# Tuning an antibody against a LuxR-type helix-turn-helix protein

An isoleucine sits on a helix of this target, its greasy side chain flanked in sequence by a serine and a lysine. The target is an HTH luxR-type domain-containing protein from Comamonas testosteroni, and the binder was an antibody Fv with a heavy chain (HC) and a light chain (LC), each numbered sequentially. All structures and binding effects here were predicted by computer, and none was measured.

Target sequence: MLRERFKSLTPREFEALRYYVRGGSLAEIAERLNRSIKTVGSQKMTAMRKLEAKSNQELMAFCLNSGMFHQ

Starting Fv: VH: QVQLQQSGPGLVKPSGTLSLTCAVSGASISGGAVWSWVRQSPGRGLEWIGGIYATGRTNYSPSLKSRVTMSVDQPKNQFSLHLTSVTAADTAVYYCARFDYNNSYWGQGTLVTVSS VL: DIQLTQSPSSLSVSVGDRVTITCRASQAIRDALAWYQQKPGKAPKLLLYAADTLASGVPSRFSGSGSGTDFTLTISSLQPEDFATYYCQHLGSLRFFGGGTKVEIK

In silico complex, binder last:
């Protein structure tokens, strides 16, 4: 279930989550990836929806438990 | 529900070190937020001092970088500011803050006076 | 380093007035700008982020615009509780504030 949900992420969504899990703010992620804050915010929100994460805490837990992300 | 509670001395001698601590409740510091300090001199504007990320990475204002250290105490869920070699120009109200992209959370503020 | 220049430094206005405050960045920053309100003796309160997006619970009379270097905060019809000082902030790795704009009763 959760592994299949991670497969539905686009490369850009996955990239944004990778920085988010490492403790980057959305503003820092936007700066690093040369994207607007709205774009990165949309990518994170879409990823949360695809992963069915209901909070930032749950999103973090999903990412860390997946084994695909490290802080 | 996130609450930031500041502590530390309000009086510091010139050339000494200003030290403040921010205790966090309602969230873990090990999360994905940016934990920052901001100051405001009497009757003046806001000055961002710096921040610490969950990874331990710090970003400091270039004008203060040589005198600033920030740290996190994970077991106590606290983060701290140290500013060395203070002068009267460092007299200000100091705020701790958590910055999310769409929210900000602030401590109550601590007036720190640098005086003999 | 990004510098933010706010103008004006102060305004004298009446309840009901339309208020416009500007913030200019020294380099293009896309939408990486936030606006804050601060009342005396209180911590700042976030009003807008990403240039034009209202923070939760902020009344719709507040609006923002701009992209790149020139940004505005607008209060469409000033209310008594809106007399305060307003700050812009760069939403980057260095989160510098503008110098502030004090909005005062005329």
């Amino acid at each position: 279930m959760l592994r299949e949900r991670f497969k539905s992420l686009t490369p850009r969504e996955f990239e944004a989550l990778r920085y988010y899990v490492r403790g980057g703010s959305l503003a820092e992620i936007a700066e690093r990836l040369n994207r607007s804050i709205k774009t990165v915010g949309s990518q994170k929100m879409t990823a949360m929806r695809k992963l069915e994460a209901k909070s930032n805490q749950e999103l973090m837990a999903f990412c860390l438990n997946s084994g695909m992300f490290h802080q | 529900q996130v609450q930031l509670q500041q502590s530390g001395p309000g009086l510091v001698k010139p050339s000494g070190t200003l030290s403040l601590t921010c205790a966090v409740s309602g969230a873990s510091i090990s999360g994905g937020a940016v934990w920052s300090w901001v100051r405001q001199s009497p009757g003046r504007g806001l000055e961002w001092i710096g921040g610490i990320y969950a990874t331990g990475r710090t970003n400091y204002s270039p004008s203060l970088k040589s005198r600033v250290t920030m740290s996190v105490d994970q077991p106590k869920n606290q983060f701290s500011l140290h500013l060395t070699s203070v002068t009267a120009a460092d007299t200000a109200v100091y705020y701790c803050a958590r910055f999310d992209y769409n929210n900000s959370y602030w401590g109550q503020g601590t007036l720190v006076t640098v005086s003999s | 380093d990004i510098q933010l220049t706010q103008s004006p430094s102060s305004l004298s206005v009446s309840v009901g007035d339309r208020v416009t405050i500007t913030c200019r960045a020294s380099q293009a920053i896309r939408d990486a700008l936030a606006w804050y309100q601060q009342k005396p003796g209180k911590a700042p309160k976030l009003l807008l982020y990403a240039a034009d997006t209202l923070a939760s619970g902020v009344p719709s009379r507040f609006s923002g615009s701009g992209s790149g270097t020139d940004f505005t905060l607008t209060i469409s019809s000033l209310q008594p509780e809106d007399f305060a000082t307003y700050y812009c902030q760069h939403l980057g790795s260095l989160r510098f504030f503008g110098g502030g704009t004090k909005v005062e009763i005329k």

That isoleucine, target I37, began in contact with LC D31, A32, A50 and L91. Its neighbor K38 formed a salt bridge with LC D52, and target E28, on another helix, formed one with HC R57. Each candidate was built on the baseline, meaning the best design up to that point.

## 1. LC positions 53 and 93

The first candidate combined LC T to S at position 53 with S to G at position 93. T53 had grazed target K38, while S93 had hydrogen bonded to target E31 through both backbone and side chain.

The pair was superior by the score and became the baseline. LC G93 kept the backbone bond, S53 still grazed K38, and HC Y53 gained contact with target G23, G24 and S25. The hydroxyl at 93 seemed dispensable, though neither change could be credited alone.

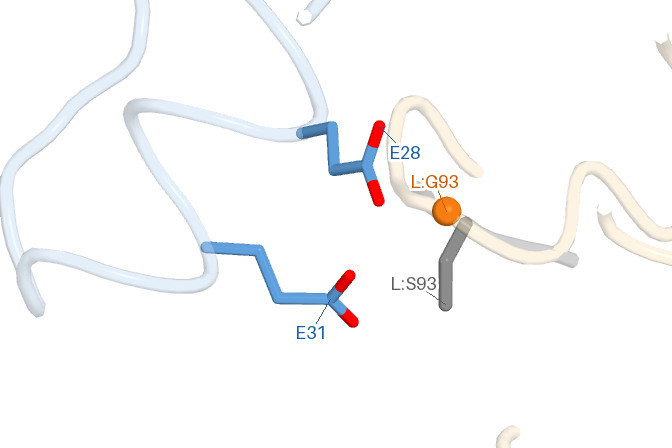
LC S to G at position 93 near target E28 and E31, with the old side chain gray, the new one orange and target residues blue. In every panel, a dashed line is a polar contact in that particular model; the description keeps to bonds found in a majority of the models.

## 2. LC position 30

LC R30, in CDR-L1, lay along the target loop of N34, R35 and S36 and hydrogen bonded to N34. It was changed from R to S.

The modelled interaction got much weaker. Serine only brushed S36, and the LC G93 bond to target E31 disappeared. A short side chain probably could not span this loop.

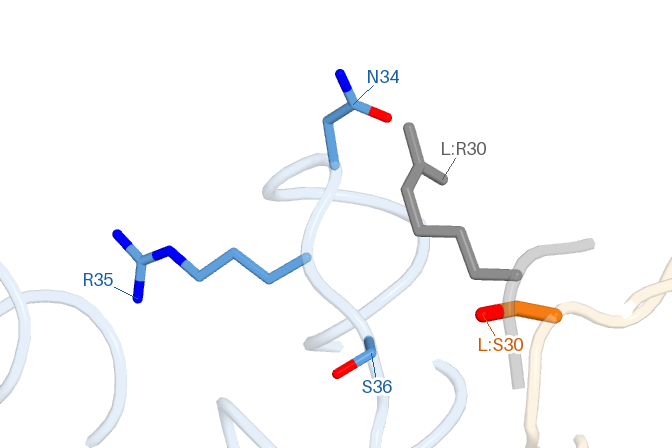
LC R to S at position 30, with target N34, R35 and S36.

## 3. HC position 59

Next came HC N to P at position 59, in CDR-H2, where the asparagine had only skimmed target E28.

This was computed to be unfavorable. Proline made no lasting contact, and HC Y53 lost its hydrogen bond to E28 and its contact with target G23 and G24. Proline's rigid backbone may have disturbed CDR-H2.

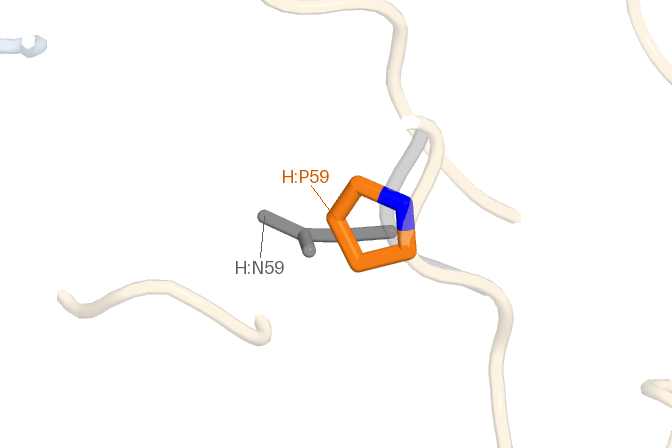
HC N to P at position 59, with the old binder laid onto the new pose and no target residue near enough to draw.

## 4. HC position 57

HC R to S at position 57 replaced the salt-bridge partner of target E28.

The candidate was expected to be a weaker binder. Serine had no steady hold on the target, and HC Y53 slipped off target G24 and S25. Losing a long, positive side chain beside the glutamate was the likely cost.

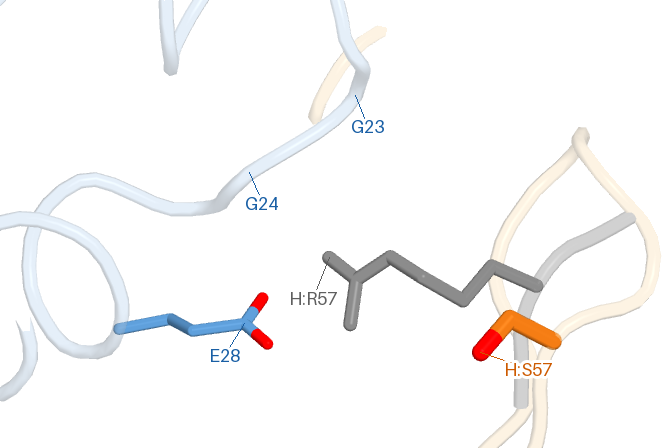
HC R to S at position 57, with target G23, G24 and E28.

## 5. HC positions 32 and 53

This candidate paired HC G to L at position 32 with Y to I at position 53. G32, in CDR-H1, had lightly touched target Y20 and the G23 to S25 loop. Y53 had rested on that loop and hydrogen bonded to target E28.

The result was far inferior by the score. Leucine just reached G23, isoleucine made no stable contact, and the HC R57 salt bridge was lost. Purely hydrocarbon side chains may have suited this backbone-rich surface poorly, but the blame could not be divided.

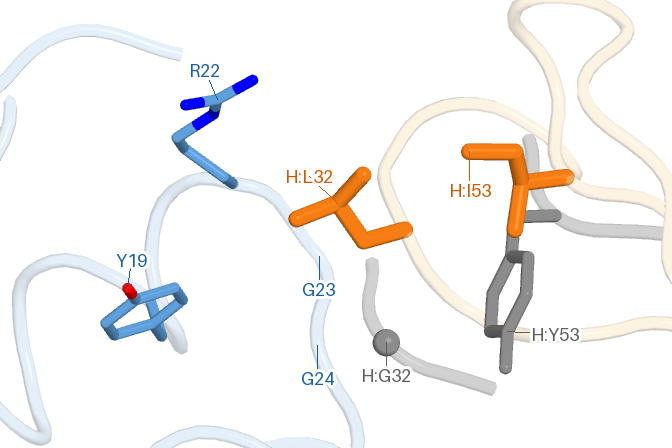
HC G to L at position 32 and Y to I at position 53, with the old binder laid onto the new pose, near target Y19, R22, G23 and G24.

## 6. HC position 101

In CDR-H3, HC Y101 pressed against target L26 and I37. The change was Y to L.

The modelled interaction got stronger, and leucine joined the baseline. It kept I37 and gave up L26, while LC A50 regained contact with I37 and HC Y53 settled against target E28. A smaller aliphatic side chain may have let the chains close more snugly around the isoleucine.

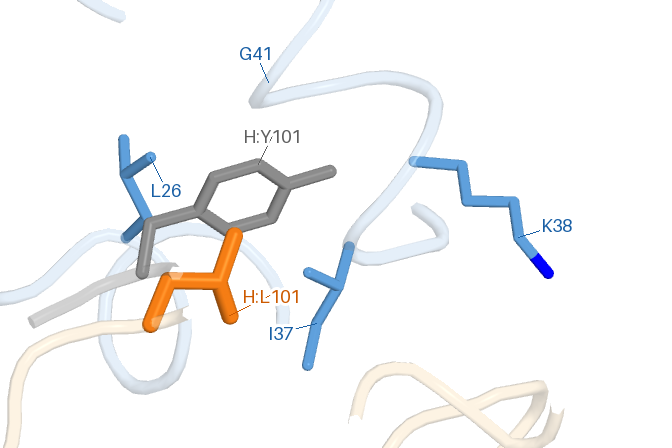
HC Y to L at position 101, with target L26, I37, K38 and G41.

## 7. HC position 53

HC Y to S at position 53 removed a ring that covered target G23, G24, S25 and E28, along with its hydrogen bonds to S25 and E28.

By the score, the candidate was about level, and tyrosine stayed. Serine retained contact with G23 alone. The contacts did not explain why so much could be shed so cheaply.

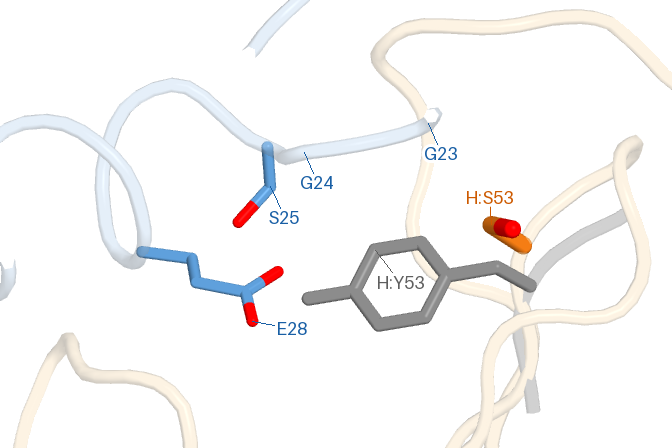
HC Y to S at position 53, with target G23, G24, S25 and E28.

## 8. HC position 59

In the current baseline, HC N59 hydrogen bonded to target E28. Here it went from N to Y.

A weaker binder was expected. Tyrosine found no steady partner, and HC Y53 left the target's G23 to S25 loop, although HC T55 picked up a bond to E28. The ring was perhaps too bulky for the place asparagine had filled.

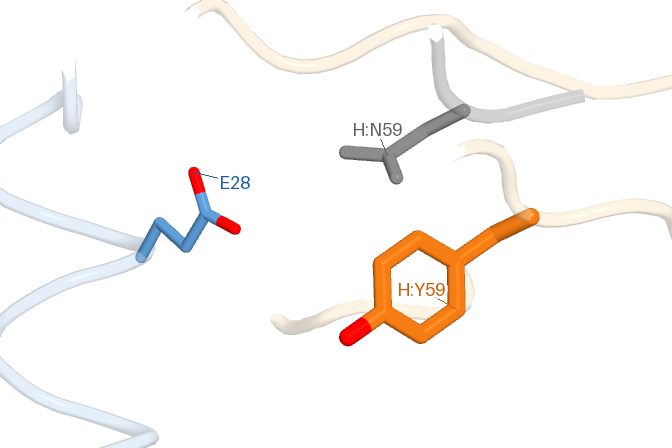
HC N to Y at position 59, with target E28.

## 9. HC position 57 and LC position 32

HC R to K at position 57 came with LC A to L at position 32. The arginine had paired with target E28, and the alanine had sat against target I37.

Together they were computed to be strongly unfavorable. Lysine kept the charge but lost the salt bridge, merely grazing target R22. Leucine touched target A27, E31 and I37, while LC L91 lost I37. Crowding, the missing bridge or both could have been responsible.

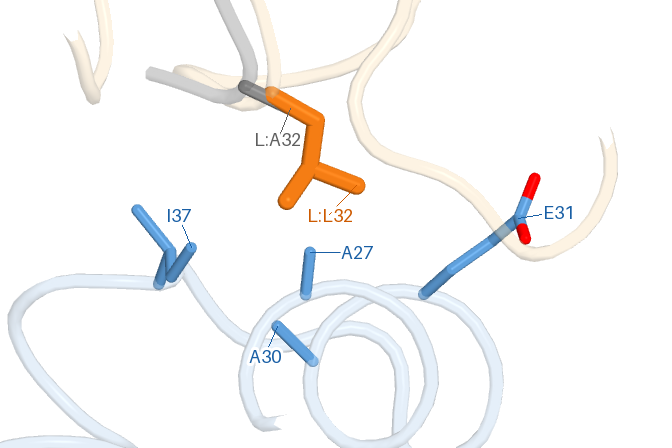
LC A to L at position 32, with target A27, A30, E31 and I37.

## 10. LC position 50

LC A50, in CDR-L2, nestled against target I37 and K38, with its backbone hydrogen bonded to K38. It was changed from A to F.

The candidate was far inferior by the score. It could not be placed reliably on the target, so its contacts were unknown. Most likely a phenyl ring did not fit where a methyl group had.

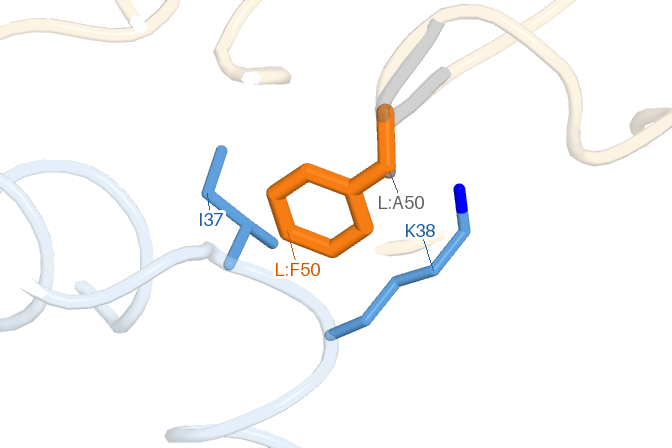
LC A to F at position 50, with the variant laid onto the earlier design's pose beside target I37 and K38.

## 11. HC position 59 and LC position 30

HC N to L at position 59 was combined with LC R to A at position 30. The old residues had bonded to target E28 and N34, respectively, and the arginine had also covered R35 and S36.

The modelled interaction weakened sharply. Leucine made no persistent contact, and alanine reached only S36. Both positions had been sensitive on their own, so each change may have contributed.

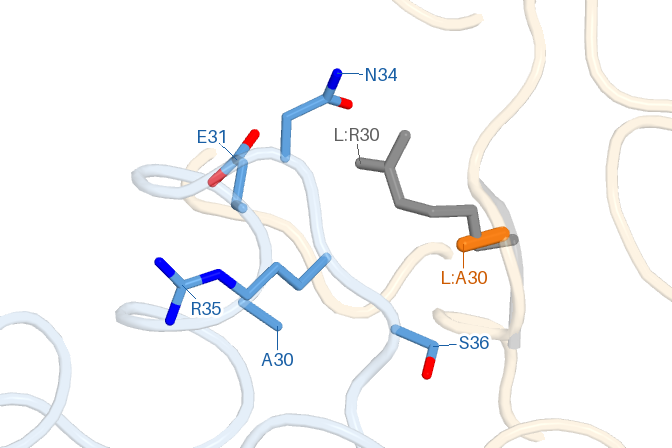
LC R to A at position 30, with target A30, E31, N34, R35 and S36.

## 12. HC position 34 and LC position 93

The changes were HC V to S at position 34 and LC G to R at position 93. Valine had brushed target S25, and glycine's backbone had bonded to target E31.

The pair was computed to be roughly neutral and was not kept. Serine lost touch with the target. Arginine preserved the backbone bond and leaned on target E28 without forming a salt bridge. Since glycine and arginine both supplied that bond, the side chain at 93 appeared secondary.

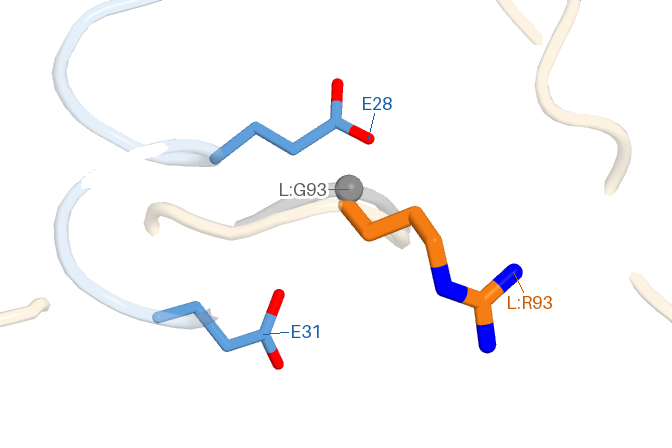
LC G to R at position 93, with target E28 and E31.

## 13. HC position 55 and LC position 52

HC T to G at position 55 accompanied LC D to Y at position 52. Threonine had made glancing contact with target R22 and G23, and aspartate had formed the salt bridge with target K38.

This candidate was expected to be a much weaker binder. Neither new residue engaged the target, and the pose shifted. Losing the charge pair was a plausible cause, though a glycine could also have loosened CDR-H2.

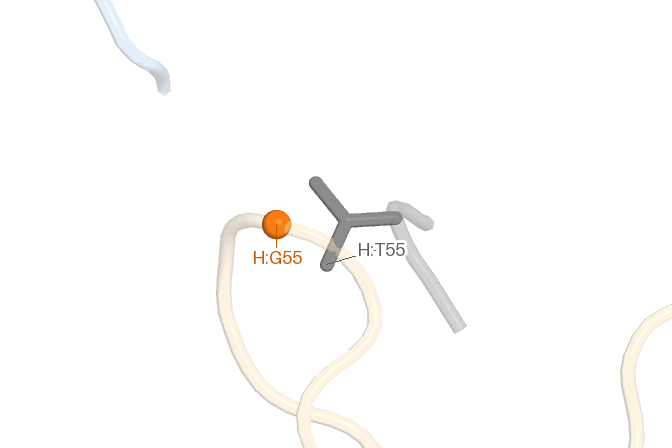
HC T to G at position 55, with the old binder laid onto the new pose and no target residue within drawing range.

## 14. LC position 91

LC L91, in CDR-L3, lay against target I37. L to I at position 91 kept the size but moved the branch point.

The change was computed to be unfavorable. Isoleucine still touched I37 and added target A27, but HC N59 lost its bond to target E28. The fit seemed to depend on shape as well as hydrophobicity.

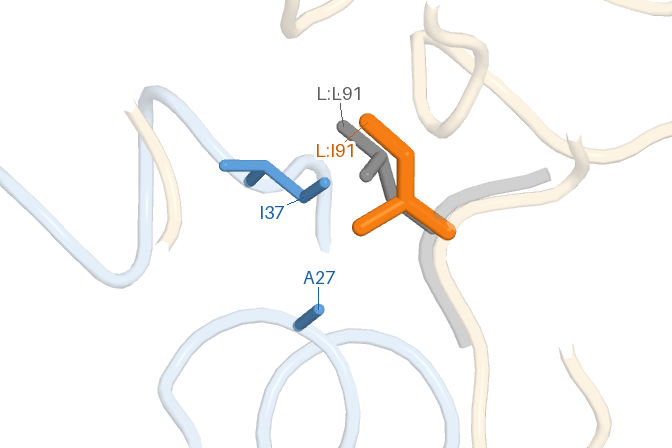
LC L to I at position 91, with target A27 and I37.

## 15. LC position 91

LC L to M at position 91 offered target I37 a flexible, unbranched partner in place of leucine.

The modelled interaction got weaker. Methionine maintained the I37 contact and LC D31 gained a salt bridge with target K38, while HC Y53 came off the target's G23 to S25 loop. Leucine's particular shape may have seated the antibody better.

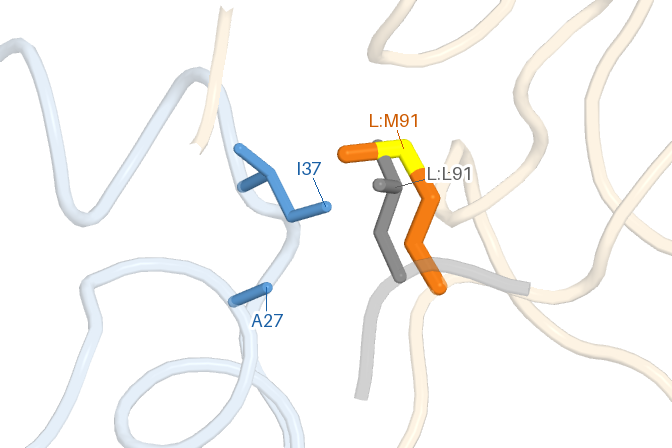
LC L to M at position 91, with target A27 and I37.

## 16. HC position 59

HC N to K at position 59 put a positive charge where asparagine had hydrogen bonded to target E28.

It was inferior by the score. Lysine formed no salt bridge or other steady contact, and HC Y53 again left the target loop. Across all the replacements here, asparagine's compact amide seemed the best fit for CDR-H2 beside E28.

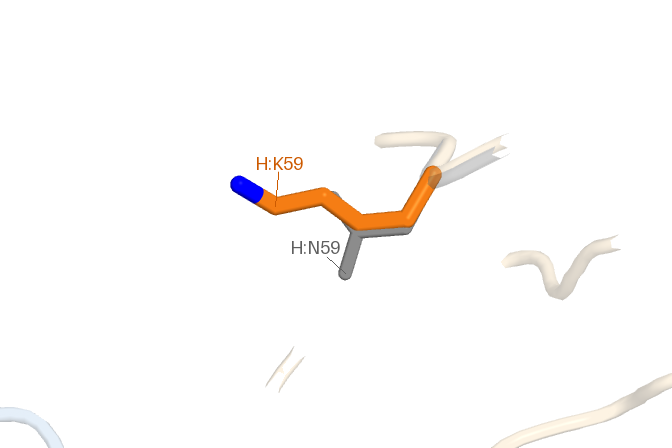
HC N to K at position 59, with the old binder laid onto the new pose and no target residue close enough to show.

## 17. LC position 30

LC R30 still covered target N34, R35 and S36 and bonded to N34. This time the change was R to K.

Predicted binding was essentially unchanged, and arginine stayed. Lysine covered the same stretch without the hydrogen bond. Set beside serine and alanine, this suggested that reach, and possibly charge, mattered more than that bond.

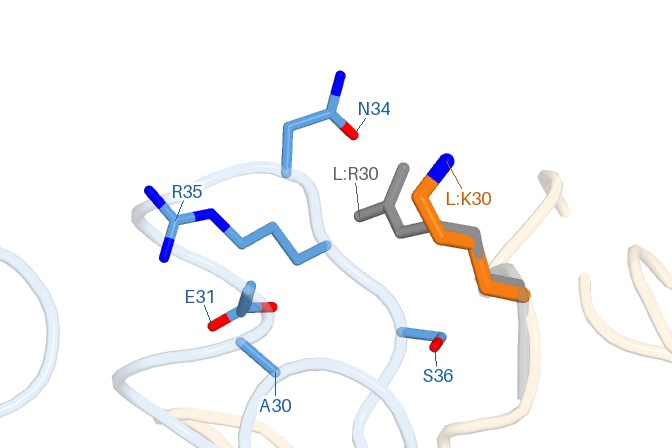
LC R to K at position 30, with target A30, E31, N34, R35 and S36.

## 18. HC position 32

HC G to N at position 32 added a side chain where glycine had only skirted target Y20, G24 and S25.

The candidate was expected to be a stronger binder and became the baseline. Asparagine rested against Y20, G23 and G24, hydrogen bonding to the Y20 side chain and to the backbone of Y20 and G24. Glycine-rich loops leave backbone accessible, and an amide could probably use it as the earlier leucine could not.

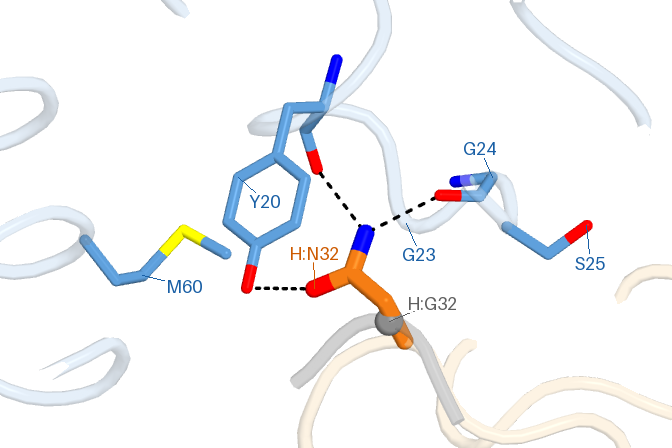
HC G to N at position 32, with target Y20, G23, G24, S25 and M60.

## The resulting design

The best design carried LC T to S at position 53, LC S to G at position 93, HC Y to L at position 101 and HC G to N at position 32. It was far superior to the start by the score, and its interface was predicted with confidence.

Final Fv: VH: QVQLQQSGPGLVKPSGTLSLTCAVSGASISGNAVWSWVRQSPGRGLEWIGGIYATGRTNYSPSLKSRVTMSVDQPKNQFSLHLTSVTAADTAVYYCARFDLNNSYWGQGTLVTVSS VL: DIQLTQSPSSLSVSVGDRVTITCRASQAIRDALAWYQQKPGKAPKLLLYAADSLASGVPSRFSGSGSGTDFTLTISSLQPEDFATYYCQHLGGLRFFGGGTKVEIK

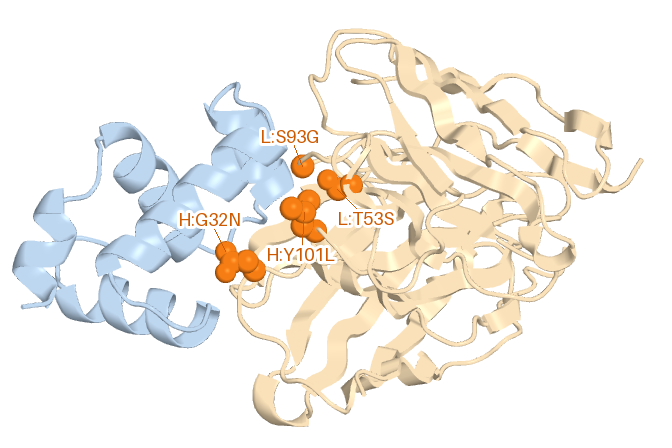
The whole final complex, with the target pale blue, the binder pale orange and the side chains that differ from the start as orange spheres.

## What this target wants

Around target I37, the predictions favored a close aliphatic fit: leucine at HC 101 and LC 91, and alanine at LC 50 and probably LC 32. LC D31 bonded to the backbone of I37 and K38, while LC D52 supplied an acidic partner for K38, though neither was tested alone.

At target E28, the predictions favored HC R57 and N59. The target's N34 to S36 loop called for a long basic residue at LC 30, and its Y20 and G24 for a compact amide at HC 32. LC 93, which held target E31 through its backbone, looked tolerant, and HC 53 accepted serine as well as tyrosine.

The changes to avoid, by these predictions, were bulk at LC 50, reshaping LC L91, shortening LC 30 or HC 57, and replacing HC N59.